# Reading a minibinder interface on a DUF2442 protein

The starting design is a 64-residue minibinder that lays two helices against its target, a DUF2442 domain-containing protein from Anaerolineae. The second helix supplies most of the contacts, reaching across the target's strands and neighbouring loops, while the first adds a smaller patch alongside.

Target sequence: MNTPKVKPDRPIRVSIENGEVRVKLADGRLIGNPLEWHLWLANATPEQQANYELYPLSVFWPDLDEGLDIQGMLIGIRPKQPA

Starting design: PSEKEIAQIKIDILNDMADELHELYLKYLKYAKENGIEIGEPYEAAQTYVKIQYIIYKMIEALQ

Co-folded model of the target and the binder:
């Protein structure tokens, strides 16, 4: 049985601009998080930031061994920050 | 069953596992959002989920 896995919120492109990580979705939406929520990405070199892979529900940076879940980005999941 | 048929069965199982994991994760996110706990622990859960999802998709790629 062929089960469709492509969803309207599938990521198709990533950019880092104006202190934000932005993800273009298959349905045309552009979503973003403050880059500072994801220090592992913020502290990476531009070459490392550009080396990402797109998956049906997420973006992964193999060189950094970290990724971003699209649903988590949408609801604002973020690390605990110093006060 | 042929090697290709076996590979396709494995791929189907892995996709089913990815779907089940995603549903469990979505339930957790809904709980976190409804209870106002988007900071800290849910981030660690999301980062773990993404790594597991990556592993599953790499296994599928290897079978294709």
């Amino acid at each position: 049985m062929n089960t469709p896995k492509v969803k309207p919120d599938r990521p198709i492109r990533v950019s880092i601009e104006n202190g934000e990580v932005r993800v273009k979705l298959a349905d045309g939406r552009l979503i973003g998080n403050p880059l500072e929520w994801h220090l592992w990405l913020a502290n990476a070199t531009p070459e490392q930031q550009a080396n990402y892979e797109l998956y049906p529900l997420s973006v992964f940076w193999p060189d950094l061994d970290e990724g971003l879940d699209i649903q988590g980005m949408l609801i604002g999941i973020r690390p605990k920050q110093p006060a | 069953p042929s090697e290709k048929e076996i590979a396709q069965i494995k791929i189907d199982i892995l996709n089913d596992m990815a779907d089940e994991l995603h549903e469990l994760y979505l339930k957790y996110l809904k709980y976190a959002k409804e209870n106002g706990i988007e900071i800290g622990e849910p981030y660690e859960a999301a980062q773990t989920y993404v790594k597991i999802q990556y592993i599953i998709y790499k296994m599928i790629e290897a079978l294709q």

All structures here, and all verdicts on whether binding rises, falls or holds, are computed rather than measured. Each step is compared with the baseline, the best design up to that point. Target residues are labelled as such; all others belong to the binder.

## The first helix and the central strands

The first step, p.Tyr25Lys/p.Ala46Phe, makes the modelled interaction weaker. Lys25 trades the tyrosine's hydrogen bond to target Asp69 for a salt bridge, and Phe46 reaches target Asp69, Gly72 and Ile77, where alanine only grazed the last. However, Glu38 loses its backbone hydrogen bond to target Arg78, so the bulky ring may be displacing that target loop.

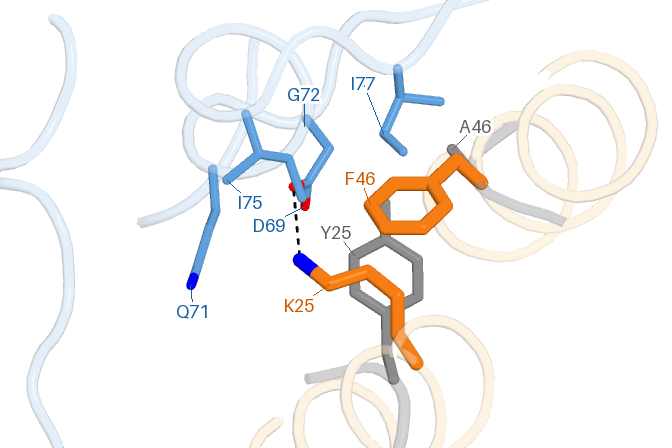
The p.Tyr25Lys/p.Ala46Phe replacements, with old side chains gray, new ones orange, and target residues including Asp69, Gly72 and Ile77 blue. Dashes in these pictures mark polar contacts in a single prediction; the text counts only contacts that most of the models share.

With p.Leu26Asn/p.Ile39Tyr, the modelled interface is essentially unchanged, and the baseline stays. Asn26 retains little of leucine's contact with target Gln71, while Tyr39 lies against target Arg78 and Lys80 as isoleucine did. Both positions seem fairly tolerant.

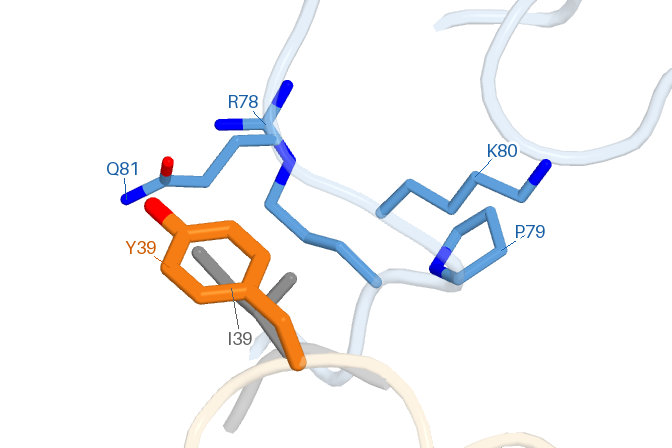
Replacement p.Ile39Tyr beside target Arg78, Pro79 and Lys80.

The modelled interface deteriorates sharply with p.Val50Gln/p.Gln53Met. Val50 sits among target strand residues Ser58, Phe60, Gly67 and Asp69; glutamine keeps only target Phe60 and Gly67. Met53 also gives up a hydrogen bond to target Ser58. A long polar side chain probably fits the valine's site poorly, though either replacement could contribute.

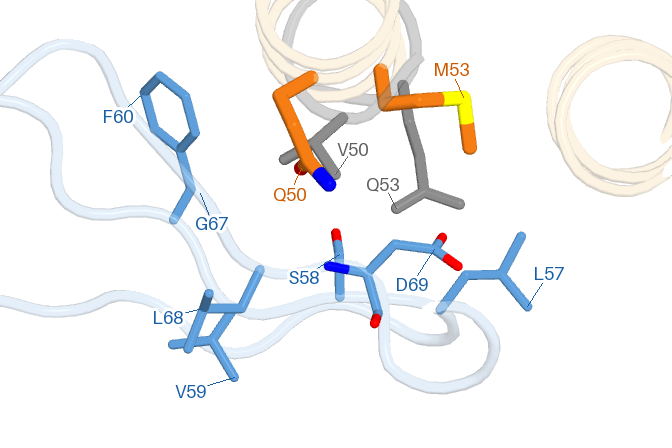
Replacements p.Val50Gln/p.Gln53Met with target Leu57, Ser58, Phe60, Gly67 and Asp69.

Next, p.Leu29Ala/p.Glu61Lys gives a weaker modelled interaction. Leu29 spans target Gln71, Ile75 and Ile77, but the short alanine reaches only the last, and the binder shifts. A new salt bridge from Lys61 to target Glu53 apparently cannot offset the lost hydrophobic packing.

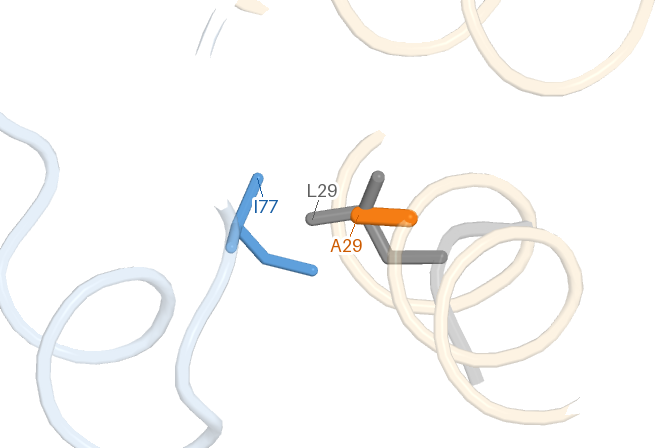
Replacement p.Leu29Ala near target Ile77, with the old binder laid onto the new pose.

After p.Asp12Gly/p.Val50Glu, the modelled interaction is far weaker. The binder can no longer be placed reliably, so there are no new contacts to read. Glutamate would bring a negative charge into the valine's snug site beside target Asp69. Asp12 has no lasting target contact, but glycine there could loosen the first helix.

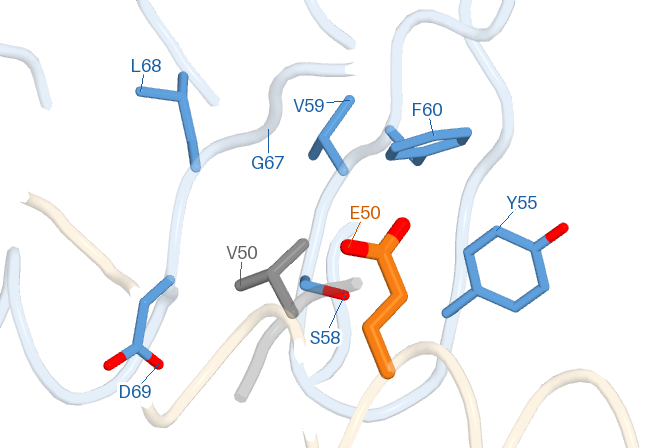
Replacement p.Val50Glu among target Ser58, Phe60, Gly67 and Asp69.

With p.Ala18Ile/p.His22Ile, the modelled interface improves, and this variant becomes the baseline. Ile22 rests against target Leu57 as histidine did, plausibly a better match for that nonpolar side chain. Ile18 makes no consistent contact, and farther away Lys58 gains a salt bridge to target Glu53. The share due to each replacement is unresolved.

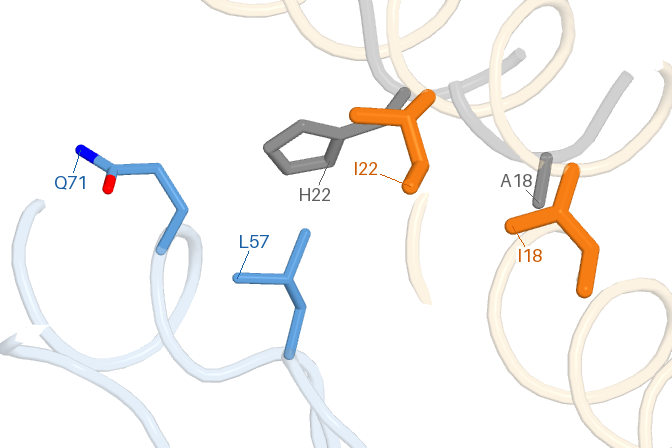
Replacements p.Ala18Ile/p.His22Ile with target Leu57 and Gln71.

## Along the second helix

The pair p.Pro42Met/p.Lys51Phe leaves the modelled interaction about level and is not kept. Met42 preserves the contact with target Ile77. Phe51 stays against target Phe60 but forfeits lysine's salt bridge to target Glu66, and backbone hydrogen bonds to target Arg78 also disappear. Packing between the aromatic rings may compensate.

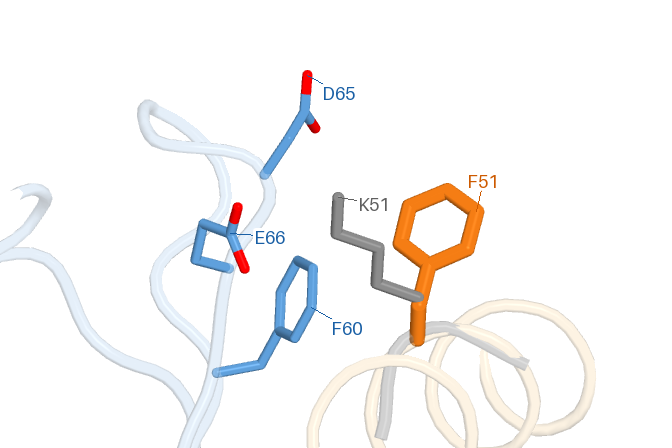
Replacement p.Lys51Phe next to target Phe60, Asp65 and Glu66.

A much weaker modelled interaction follows p.Gln47Ser/p.Val50Ala. Ser47 maintains glutamine's hydrogen bonds to target Glu66 and the backbone of target Gly67, whereas Ala50 retains only target Gly67 from valine's set of neighbours. That points to an underfilled site at position 50 as the likelier cause.

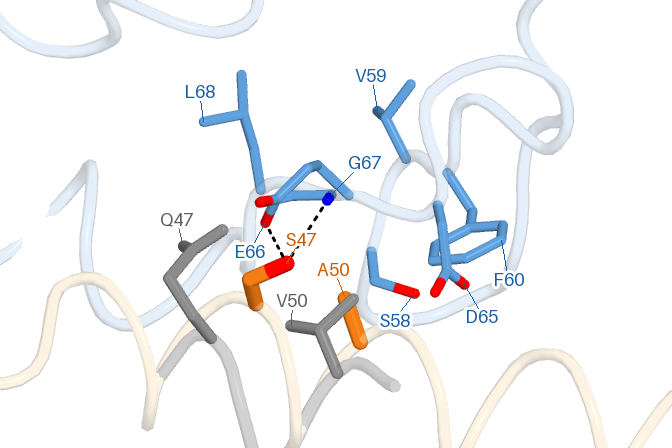
Replacements p.Gln47Ser/p.Val50Ala with target Phe60, Glu66 and Gly67.

The modelled interaction gets stronger with p.Gln53Leu/p.Met59Ala, and both are carried forward. Leu53 merely brushes target Ser58, to which glutamine was hydrogen-bonded, and position 59 has no steady partner before or after. Elsewhere, Glu38 regains target Ile77 and Tyr54 reaches target Pro62. The local contacts do not explain the gain, though a subtle resettling of the helix might.

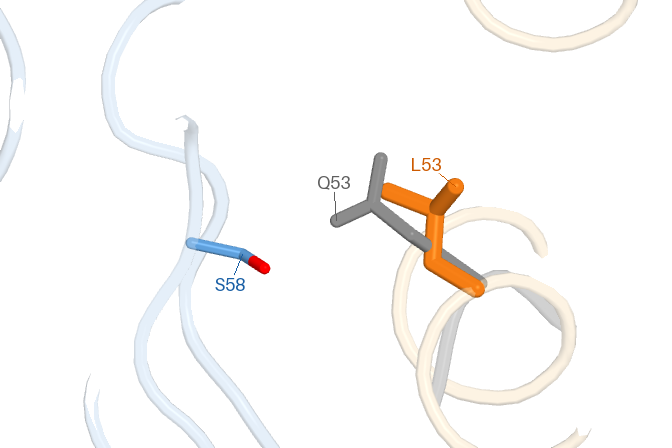
Replacement p.Gln53Leu beside target Ser58.

On this new baseline, p.Leu53Asn/p.Tyr57Thr makes the modelled interface deteriorate badly. Tyr57 covers target Tyr55 and Pro56, while threonine reaches only the former. Asn53, like leucine, hardly meets target Ser58, and Tyr43 and Lys51 lose some packing. Losing the broad ring may matter, as may introducing two residues that favor helices less.

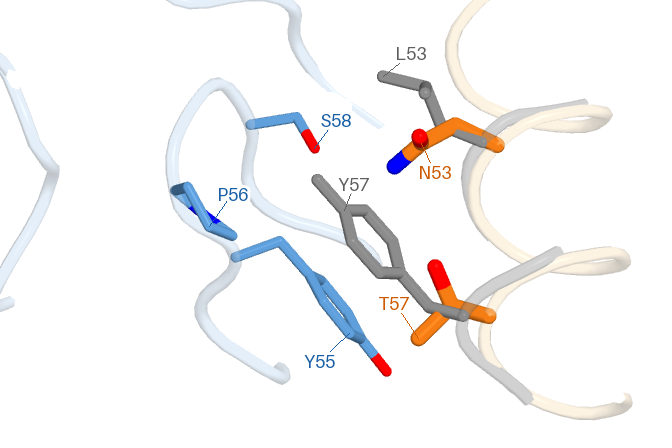
Replacements p.Leu53Asn/p.Tyr57Thr near target Tyr55, Pro56 and Ser58.

## The acidic residues and the flanking loops

Under p.Lys51Leu/p.Lys58Met, the modelled interaction becomes far weaker. No dependable binding arrangement emerges. The lysines had formed salt bridges with target Glu66 and Glu53 respectively, and neither uncharged substitute can do so. Removing both charges at once may leave too little to orient the helix.

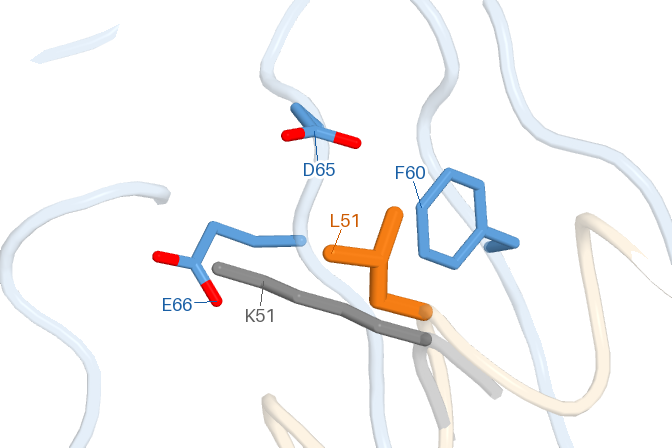
Replacement p.Lys51Leu by target Phe60, Asp65 and Glu66, with the variant laid onto the earlier pose.

For p.Tyr43Met/p.Lys58Tyr, the result is a large deterioration of the modelled interface. Tyr43 had hydrogen-bonded to target His38 and Trp40 while nestling against target Ile77, Arg78 and Pro79. Met43 holds none of these contacts, and Tyr58 finds nothing in place of the salt bridge to target Glu53. Two separate attachment points vanish together, so their individual costs are unknown.

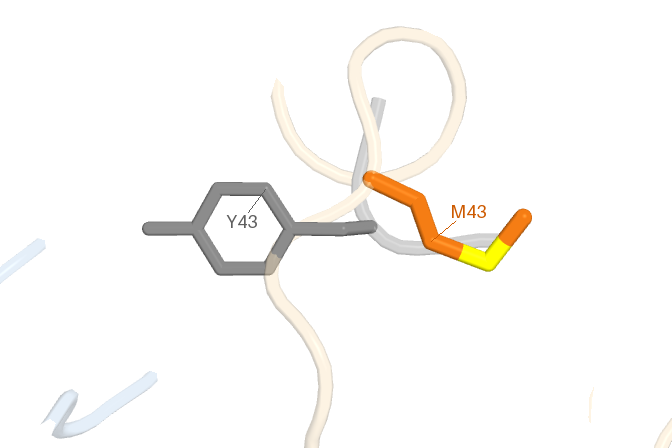
Replacement p.Tyr43Met, with the old binder laid onto the new pose.

The step p.Glu38Asp/p.Tyr49Phe weakens the modelled interaction. In the binder's connecting loop, the shorter Asp38 keeps the backbone hydrogen bond to target Arg78 and adds a salt bridge there, but leaves target Ile77. Phe49 still meets target Asp69, while Gln47 loses its bond to the backbone of target Gly67. These small losses may outweigh the new charge pair.

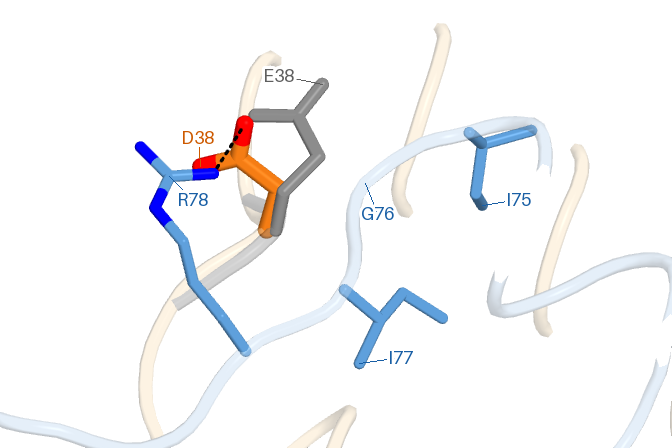
Replacement p.Glu38Asp alongside target Ile75, Gly76, Ile77 and Arg78.

Introducing p.Pro42Val/p.Lys51Arg improves the modelled interface and resets the baseline. Val42 touches target Ile77 as proline did. Arg51 keeps lysine's contact with target Phe60 and its salt bridge to target Glu66, and adds a hydrogen bond to the backbone of target Asp65. Arginine's broad guanidinium group can serve several partners at once, which may help, although valine could contribute too. The gain comes despite lost packing at Leu29 and Glu38, and despite Glu61 now lying near the like-charged target Glu53.

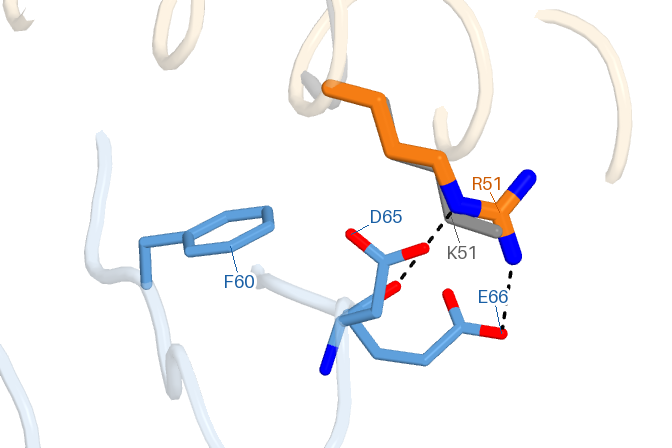
Replacement p.Lys51Arg with target Phe60, Asp65 and Glu66.

The modelled interaction gets much weaker with p.Arg51Thr/p.Glu61Leu. The binder's position becomes uncertain. Leu61 would remove the repulsion with target Glu53, but threonine is uncharged and probably too short to replace arginine's contacts with target Phe60, Asp65 and Glu66.

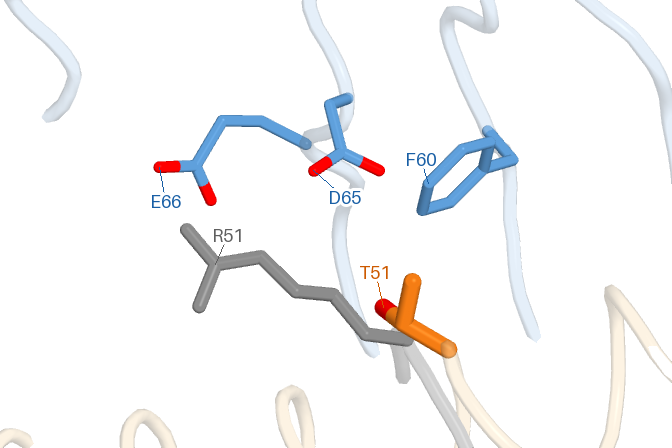
Replacement p.Arg51Thr near target Phe60, Asp65 and Glu66, with the variant laid onto the earlier pose.

With p.Tyr43Phe/p.Tyr54Arg, the modelled interface deteriorates steeply. Phe43 retains most of the ring's packing but lacks the hydroxyl that bonded to target His38 and Trp40. Arg54 still lies on target Tyr55 and Phe60, loses target Pro62, and pairs with target Glu53 while Lys58 loses that salt bridge. Arg51 also slips off target Phe60. Either tyrosine, or both, could account for the drop.

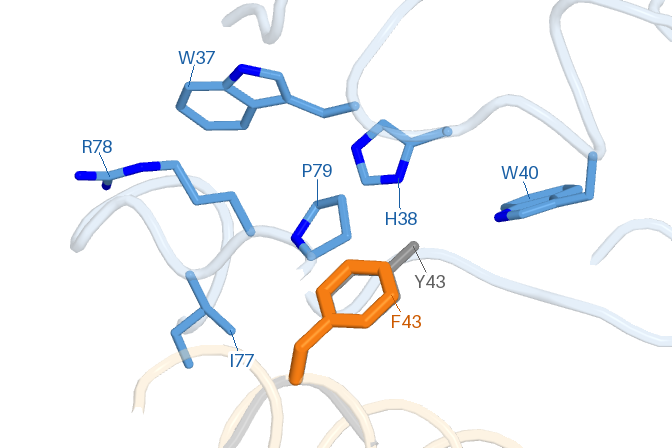
Replacement p.Tyr43Phe among target His38, Trp40, Ile77, Arg78 and Pro79.

## The interface as a whole

The best design of the series combines p.Ala18Ile/p.His22Ile, p.Gln53Leu/p.Met59Ala and p.Pro42Val/p.Lys51Arg. Its modelled interaction is far stronger than the starting design's, and its interface is predicted with confidence.

Best design: PSEKEIAQIKIDILNDMIDELIELYLKYLKYAKENGIEIGEVYEAAQTYVRILYIIYKAIEALQ

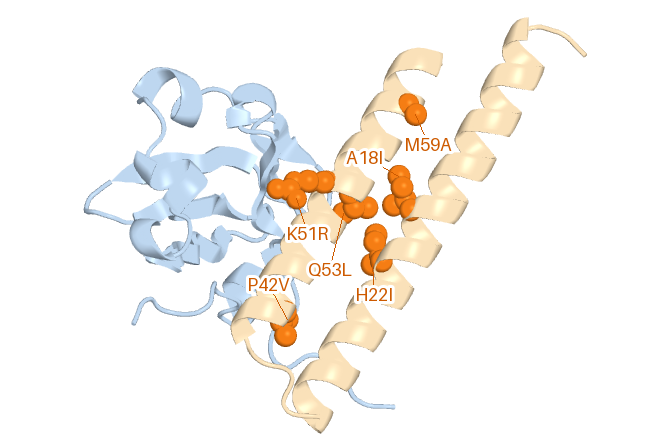
The whole complex, with the target pale blue, the binder pale orange, and side chains that differ from the start as orange spheres.

Because replacements came in pairs, preferences at single positions remain inferences. The predictions favor a second helix centred on a compact, nonpolar Val50, with Tyr43 supplying both a ring and a hydroxyl, and Tyr54 and Tyr57 covering the target's aromatic and proline surface. Gln47 provides hydrogen bonds, and Arg51 and Lys58 answer the target's acidic residues. Position 51 appears to need a long positive side chain, although an aromatic ring is tolerated in one pairing. Around this core, the favored design has nonpolar residues at 22, 42 and 53, and keeps Tyr25 against target Asp69.

The predictions argue against a smaller, polar or charged residue at 50, leucine or threonine at 51, and giving up the tyrosines at 43, 54 and 57. They also discourage adding a salt bridge at the expense of existing packing or hydrogen bonds.